# Fitting an antibody to the strands and helix of a Xanthobacter protein

This site posed a mixed chemical problem. Its strands offered charged arginine and glutamate side chains beside exposed backbone, while a neighbouring helix offered small, nonpolar alanine and proline. A binder had to cover the nonpolar surface without leaving buried polar groups short of partners.

The target was a solute-binding protein family 5 domain-containing protein from Xanthobacter autotrophicus, possibly a single domain of it.

Target sequence: MVQFEAHHQRLSREAPASSQGRVSEAKASGFAERAVEGVRVLTLRRDVTWTDGVQTAAIDALLIGPDASFSVVSDADDPADAQADFAQFLPRLIDLVLQTR

Starting antibody Fv: VH: DVQLQESGPSLVKPSQTLSLTCSVTGDSISNDVWSWIRKFPGNRLEYMGYVFFDGSTNYNPSLKSRISITRDTSKNQYYLDLNSVTTEDTATYYCANMNKGYWGQGTLVTVSA VL: DIVLTQSPATLSVTPGNSVSLSCRASQSVYIELHWYQQKSHESPRLLIKFASYSVSGIPSRFSGSGSGTDFTLSINSVETEDFGMYFCQQGYSFPNTFGGGTKLEIK

Backbone model:
């Protein structure tokens, strides 16, 4: 949890510079941890404001199994859509994590 | 086939610590997630907490400071300690692997003077 | 905490007929809604996971549907062994919570 949170907080602070000025602001929030079928699932919400005024959202996720882990990003214009897409894919992501030796 | 079996006292006095053991056979508790759930009179179920395969825990905030879940991987057992019990803690206690749907038989613990 | 409201509280059915059990969440749990059966003096048994995913060893007459806040467990052609309590459980937000249950009983 702590490394995951700190990593994404740093990436959000650095987004204006690392995007060469295309991002005006990024914010990571809603850090959460839960168990899904024996996989440790870490998530956060990332909100991005672009310099043209557009706003987008993402769910950043880290799925940790006993033998494997994966990072996943679900992007959308609306945070509810980003979450819904992540949620629909989650059972398949769990299968991939548990099938990896 | 995975089997879970709760063991511990059936009667505990108020203000004491309720301590239960879950013995697991057919799978290693070093894998997956292992939980404690209780069922109150009247069929209300409460998720108490769990321990991950790496030993980290997550507890229901309603039980925070009173609950501890620990494990002994060499014995393939994990444990529940619930401090400062009252009669409201009277329930059937289950250990469970929620992911695979395996539950212990359940043990009724009565808290009474 | 996310509240799960199950209805009806009791459902009487003649074996061979089909039934639907409802679970409504106080906020979206997306598809992270699971269904359990518990018969008298037995431990709960997982029937359906992620709203609609089958579980190995569970008869195909059990199926689930829904997403967001409204979920349904369907039992096609109820058998005498199906009578007992049914609980929904959300896995989206910790503490994970359970519904109050629906009792399925013989008519």
């Amino acid at each position: 949890m702590v490394q995951f949170e700190a990593h994404h907080q740093r990436l959000s602070r650095e987004a204006p510079a690392s995007s060469q000025g295309r991002v005006s602001e990024a914010k990571a929030s809603g850090f959460a941890e839960r168990a899904v079928e024996g996989v440790r699932v870490l998530t956060l919400r990332r909100d991005v404001t672009w310099t043209d005024g557009v706003q987008t959202a993402a769910i950043d996720a880290l799925l940790i199994g006993p033998d494997a882990s994966f990072s996943v990003v679900s992007d959308a214009d609306d945070p509810a859509d980003a979450q819904a897409d992540f949620a629909q894919f989650l059972p398949r992501l769990i299968d991939l994590v548990l099938q990896t030796r | 086939d995975v089997q879970l079996q709760e063991s511990g006292p059936s009667l505990v006095k108020p203000s004491q610590t309720l301590s239960l053991t879950c013995s697991v056979t057919g799978d290693s508790i070093s894998n997956d997630v292992w939980s404690w759930i209780r069922k109150f009179p009247g069929n209300r179920l409460e998720y108490m907490g769990y321990v991950f395969f790496d030993g980290s825990t997550n507890y229901n905030p309603s039980l925070k400071s009173r609950i501890s879940i620990t494990r002994d991987t060499s014995k393939n057992q994990y444990y529940l300690d619930l401090n400062s019990v009252t009669t409201e803690d009277t329930a059937t206690y289950y250990c469970a692997n929620m992911n695979k749907g395996y539950w212990g038989q359940g043990t009724l613990v009565t808290v009474s003077a | 905490d996310i509240v799960l409201t199950q209805s009806p509280a009791t459902l009487s059915v003649t074996p061979g007929n089909s039934v639907s059990l409802s679970c409504r969440a106080s906020q979206s749990v997306y598809i992270e809604l699971h269904w359990y059966q518990q018969k008298s003096h037995e431990s709960p048994r997982l029937l359906i996971k992620f709203a609609s995913y089958s579980v190995s060893g569970i008869p195909s007459r059990f199926s689930g549907s829904g997403s967001g806040t409204d979920f349904t467990l369907s039992i096609n052609s109820v058998e005498t062994e199906d009578f007992g309590m049914y609980f929904c459980q959300q896995g989206y937000s910790f503490p994970n919570t359970f519904g109050g249950g629906t009792k399925l009983e013989i008519k």

All structures and outcomes here came from computational prediction, and none was confirmed by experiment. Binder residues carry H: or L: for the heavy or light chain, and target residues have no prefix. Numbering runs sequentially along each chain.

## The third CDR loops and the target strands

The first design, L:p.Phe94Leu in CDR-L3, ranked about level with the start. Phenylalanine had made no consistent contact, and the smaller leucine only grazed Glu33, suggesting that neither contributed much. The start remained the running best.

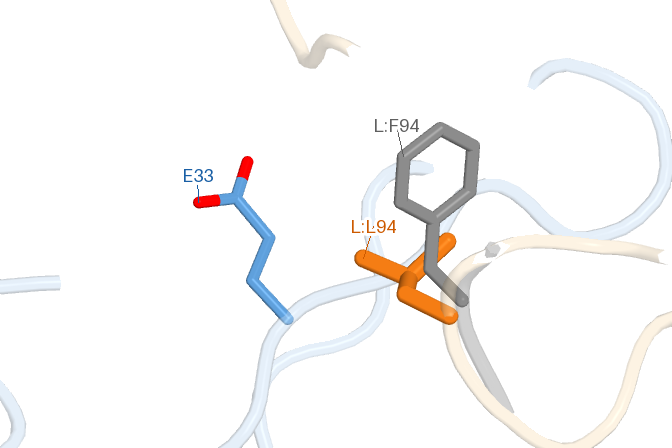
L:p.Phe94Leu is shown near Glu33, with the old side chain gray, the new one orange and the target blue. These views use one predicted model apiece and draw its polar contacts as dashes; the text counts only contacts that most of the models share.

With H:p.Asn99Thr in CDR-H3, predicted affinity was higher, and this design became the running best. Asparagine had hydrogen-bonded to the backbones of Glu37 and Gly38. Threonine kept the Gly38 bond and the packing against Glu37, while elsewhere H:Ser56 lost its hydrogen bond to Arg40. The contacts did not explain the gain, although a compact, branched side chain may have suited the loop better.

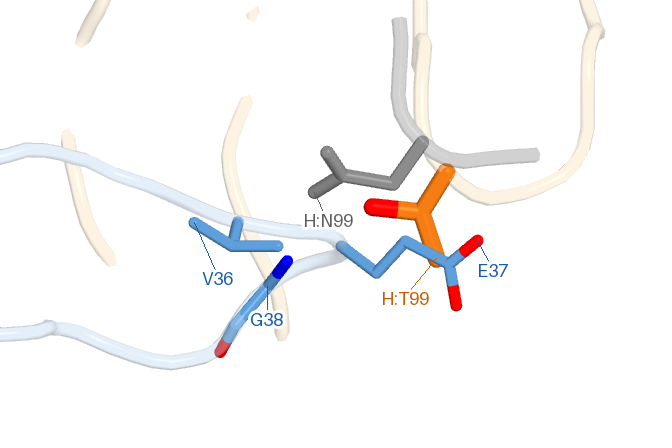
H:p.Asn99Thr is shown with Val36, Glu37 and Gly38.

On that background, L:p.Tyr92Asp in CDR-L3 ranked far lower. Tyrosine had only brushed Arg34 and Gln83. After the mutation, both L:Asp92 and L:Gly91 hydrogen-bonded to Arg34 through their backbones, but no new salt bridge formed. The carboxylate may have paid for shedding water without gaining a partner.

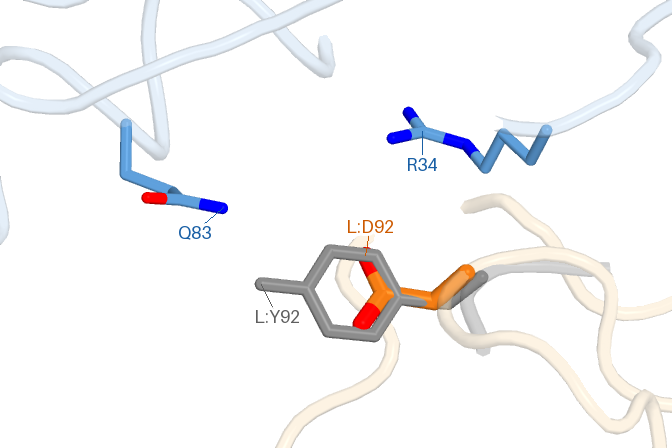
L:p.Tyr92Asp is shown with Arg34 and Gln83.

A larger ring at the same position, L:p.Tyr92Trp, also gave much lower predicted affinity. Tryptophan lay against Arg34 and Gln83 and made a backbone hydrogen bond to Arg34, so it touched more of the target than tyrosine had. Together with the aspartate result, this suggested that tyrosine fitted the loop in a way its light contacts did not reveal.

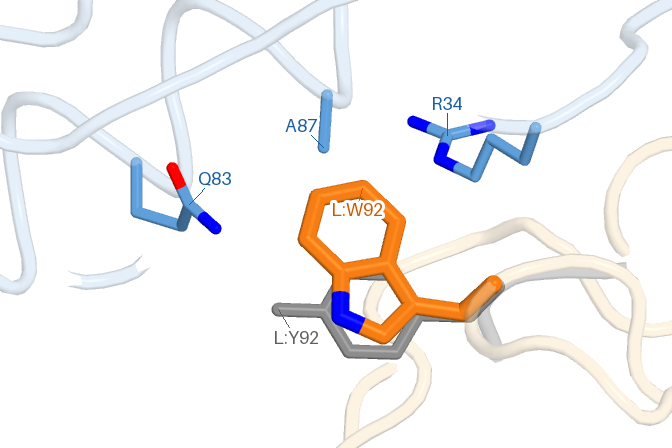
L:p.Tyr92Trp appears beside Arg34, Gln83 and Ala87.

## Around Arg40, the helix face and Glu37

In CDR-H2, H:p.Ser56Arg ranked lower than the running best. Serine had sat at the fringe of Arg40, whereas arginine pressed against it and brought two positive charges together. The salt bridge from H:Asp54 to Arg40 also disappeared, so repulsion and the broken pairing were likely causes.

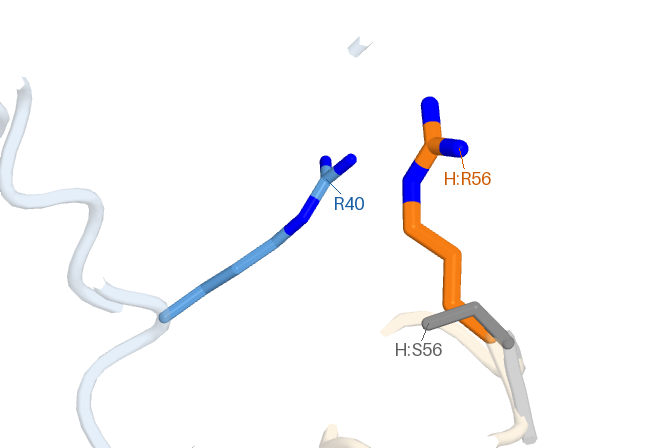
H:p.Ser56Arg is drawn with Arg40.

Predicted affinity was essentially unchanged by L:p.Tyr30Phe in CDR-L1, and the mutation was not kept. Both rings covered Gln83, Ala84 and Ala87 on the helix, which implied that the hydroxyl was dispensable. H:Ser56 regained its bond to Arg40 without evident benefit.

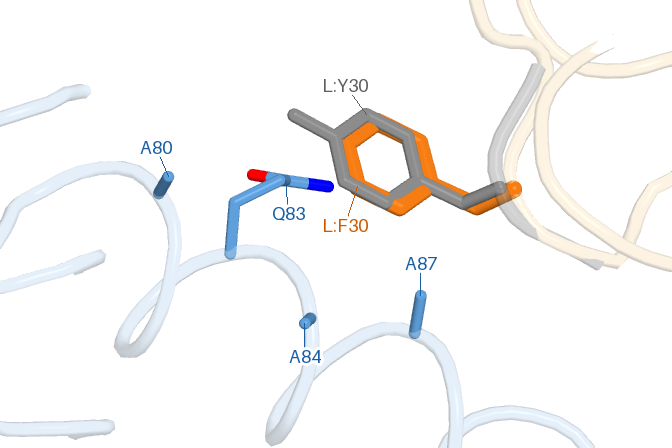
L:p.Tyr30Phe is shown with Ala80, Gln83, Ala84 and Ala87.

Back in CDR-H3, H:p.Thr99Asp lowered predicted affinity. Aspartate preserved threonine's packing against Glu37 and its bond to the Gly38 backbone, and CDR-L3 even gained contacts with Arg34 and Gln83. Since neutral asparagine and threonine had both been accommodated here, a negative charge beside Glu37 was a plausible cost.

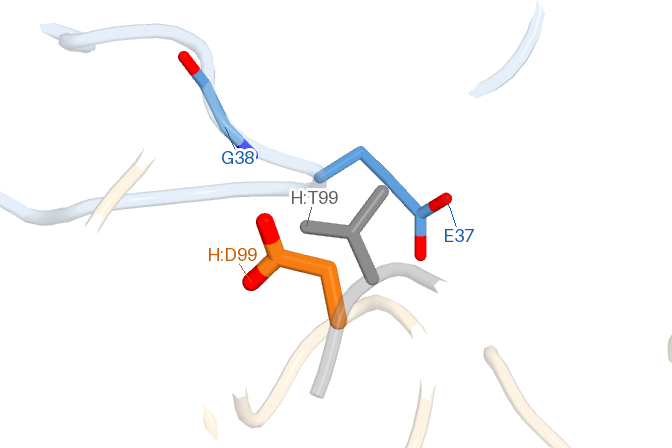
H:p.Thr99Asp appears with Glu37 and Gly38.

## The Pro66 loop and the helix alanines

The design carrying H:p.Phe53Tyr in CDR-H2 ranked far lower. Phenylalanine had rested on Ile64, Gly65 and Pro66. Tyrosine hydrogen-bonded to the backbones of Ile64 and Gly65 but stopped packing against Ile64. Making room for the hydroxyl may have shifted the ring out of a close nonpolar fit that was worth more than the new bonds.

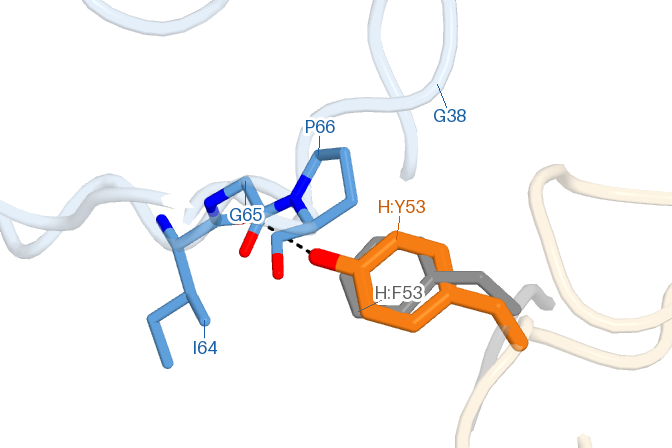
H:p.Phe53Tyr is shown with Gly38, Ile64, Gly65 and Pro66.

In CDR-L1, L:p.Tyr30Arg left predicted affinity much lower. Tyrosine had covered Gln83, Ala84 and Ala87, but the arginine variant could not be placed reliably, so its contacts were unknown. A flexible, charged side chain was presumably a poor substitute for a ring lying over alanines.

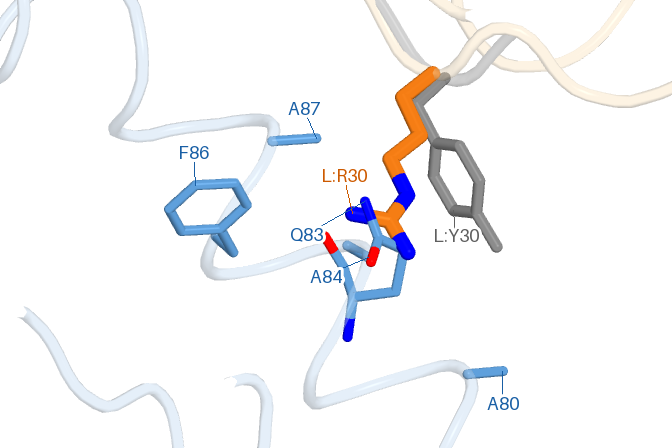
L:p.Tyr30Arg is overlaid on the earlier design's pose, with Ala80, Gln83, Ala84, Phe86 and Ala87.

The CDR-H2 mutation H:p.Phe53Leu ranked far below the running best. Leucine held none of the ring's contacts with Ile64, Gly65 and Pro66. H:Tyr50 also lost its bond to the Ala35 backbone, although bonds to Arg34 and Arg40 appeared elsewhere. With tyrosine also disfavored, the position seemed to need both the reach of phenylalanine and its nonpolar tip.

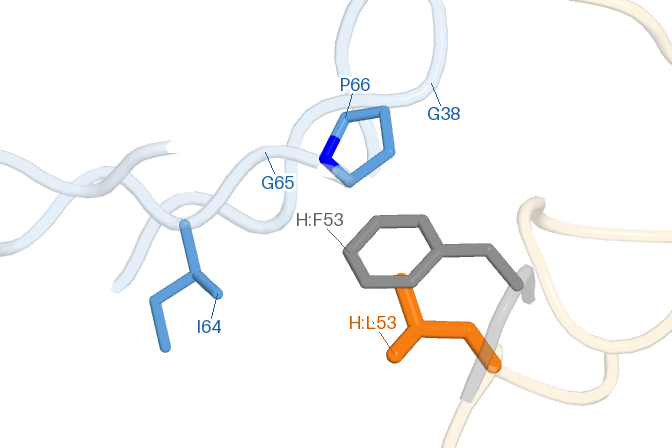
H:p.Phe53Leu is drawn with Gly38, Ile64, Gly65 and Pro66.

## The light chain between Arg34 and Pro91

Adding a side chain in CDR-L3 through L:p.Gly91Ser lowered predicted affinity. Glycine had made only glancing contact with Arg34, while serine bonded to it through the backbone. H:Thr99 gained a bond to the Glu37 backbone, and L:Glu32 reached Leu90. These gains left the decline unexplained, though the loop may have relied on glycine's small size or flexibility.

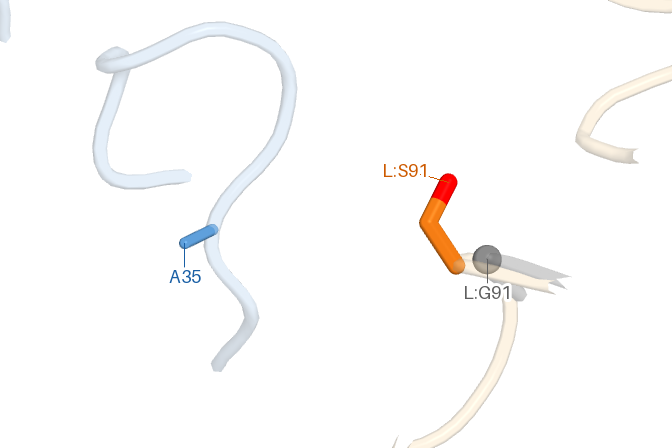
L:p.Gly91Ser is shown beside Ala35.

The design with L:p.Ile31Tyr in CDR-L1 ranked lower. Isoleucine had spanned Ala87 and Pro91, a helical turn apart. Tyrosine kept Ala87 but exchanged Pro91 for the polar Gln88, probably giving up the better hydrophobic fit.

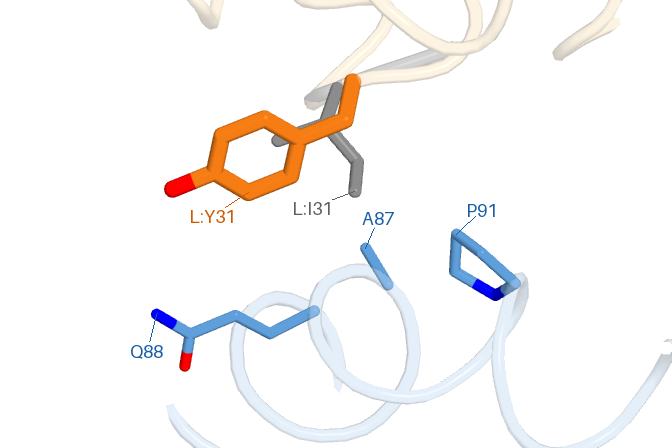
L:p.Ile31Tyr appears with Ala87, Gln88 and Pro91.

At the same position, L:p.Ile31Arg ranked far lower. Arginine lost both Ala87 and Pro91 and found no lasting contact in their place. That matched the idea that nonpolar packing mattered here, since tyrosine had retained part of it and suffered less.

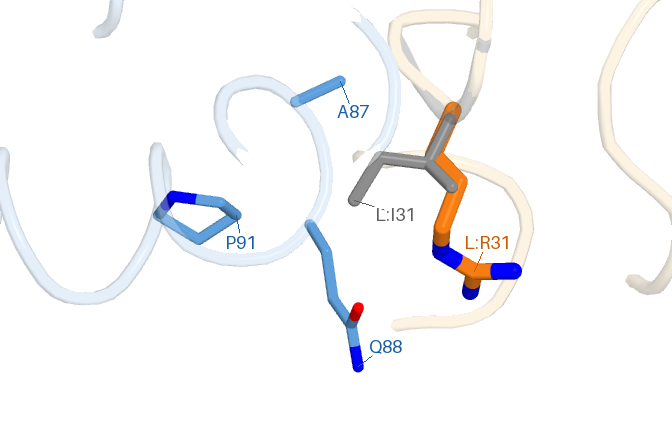
L:p.Ile31Arg is shown with Ala87, Gln88 and Pro91.

One residue earlier, L:p.Tyr30Glu gave lower predicted affinity. Glutamate still lay against Gln83 and Ala87 but no longer covered Ala84, and added packing by H:Phe52 and L:Tyr92 did not compensate. Both charges had now fared worse than either ring, pointing to a preference for a neutral, flat surface.

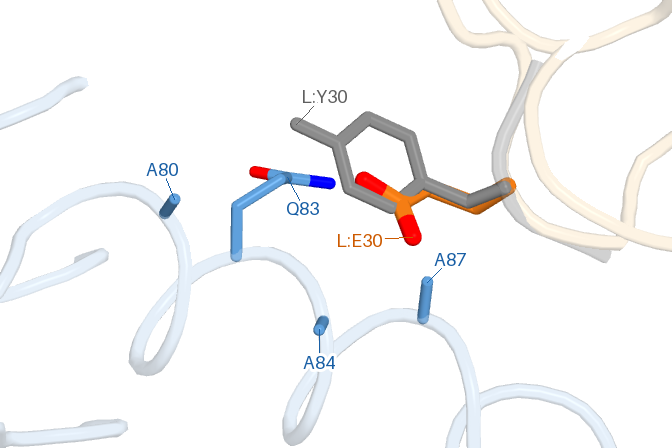
L:p.Tyr30Glu is drawn with Ala80, Gln83, Ala84 and Ala87.

## CDR-H3 at the Glu37 turn

With H:p.Met98Asn in CDR-H3, predicted affinity was higher, and the mutation joined the running best. Methionine had made no persistent target contact, whereas asparagine took over the packing against Glu37 from H:Thr99. Elsewhere H:Asn31 met Arg101, L:Glu32 met Leu90, and H:Ser56 recovered its bond to Arg40. A shorter, polar side chain may have suited this charged turn and let the wider interface settle.

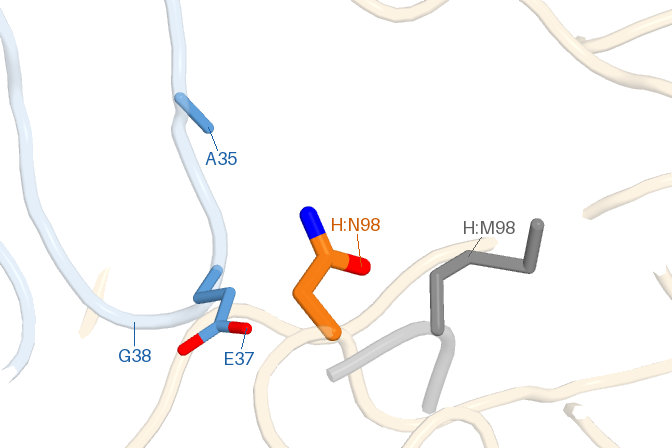
H:p.Met98Asn is shown with Ala35, Glu37 and Gly38.

## The whole interface

The best design overall combined H:p.Met98Asn and H:p.Asn99Thr with an unchanged light chain. It ranked far higher than the start, and its interface was predicted with moderate confidence.

Final sequence: VH: DVQLQESGPSLVKPSQTLSLTCSVTGDSISNDVWSWIRKFPGNRLEYMGYVFFDGSTNYNPSLKSRISITRDTSKNQYYLDLNSVTTEDTATYYCANNTKGYWGQGTLVTVSA VL: DIVLTQSPATLSVTPGNSVSLSCRASQSVYIELHWYQQKSHESPRLLIKFASYSVSGIPSRFSGSGSGTDFTLSINSVETEDFGMYFCQQGYSFPNTFGGGTKLEIK

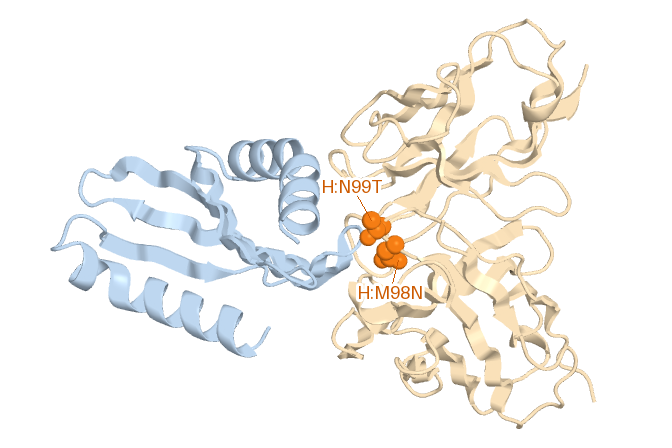
The final complex is shown with the target pale blue, the binder pale orange and the side chains from H:p.Met98Asn and H:p.Asn99Thr as orange spheres.

The predictions favored small, neutral, polar residues at the Glu37 and Gly38 turn, namely H:Asn98 and H:Thr99. On the nonpolar patches they favored H:Phe53 against Ile64 through Pro66, L:Ile31 across Ala87 and Pro91, and either L:Tyr30 or L:Phe30 over the helix alanines. Salt bridges paired H:Asp54 with Arg40, L:Glu32 with Arg34 and L:Lys49 with Glu37. H:Tyr50 and H:Phe52 covered Ala35, and L:Phe50 and L:Tyr53 covered Pro91, though neither these rings nor the salt-bridging residues were mutated.

The predictions disfavored charges in place of L:Tyr30, arginine or tyrosine in place of L:Ile31, like charges beside Arg40 or Glu37, and every replacement tried for H:Phe53, L:Gly91 and L:Tyr92. Extra hydrogen bonds often accompanied a lower rank, so matching each patch in shape and polarity was the better guide.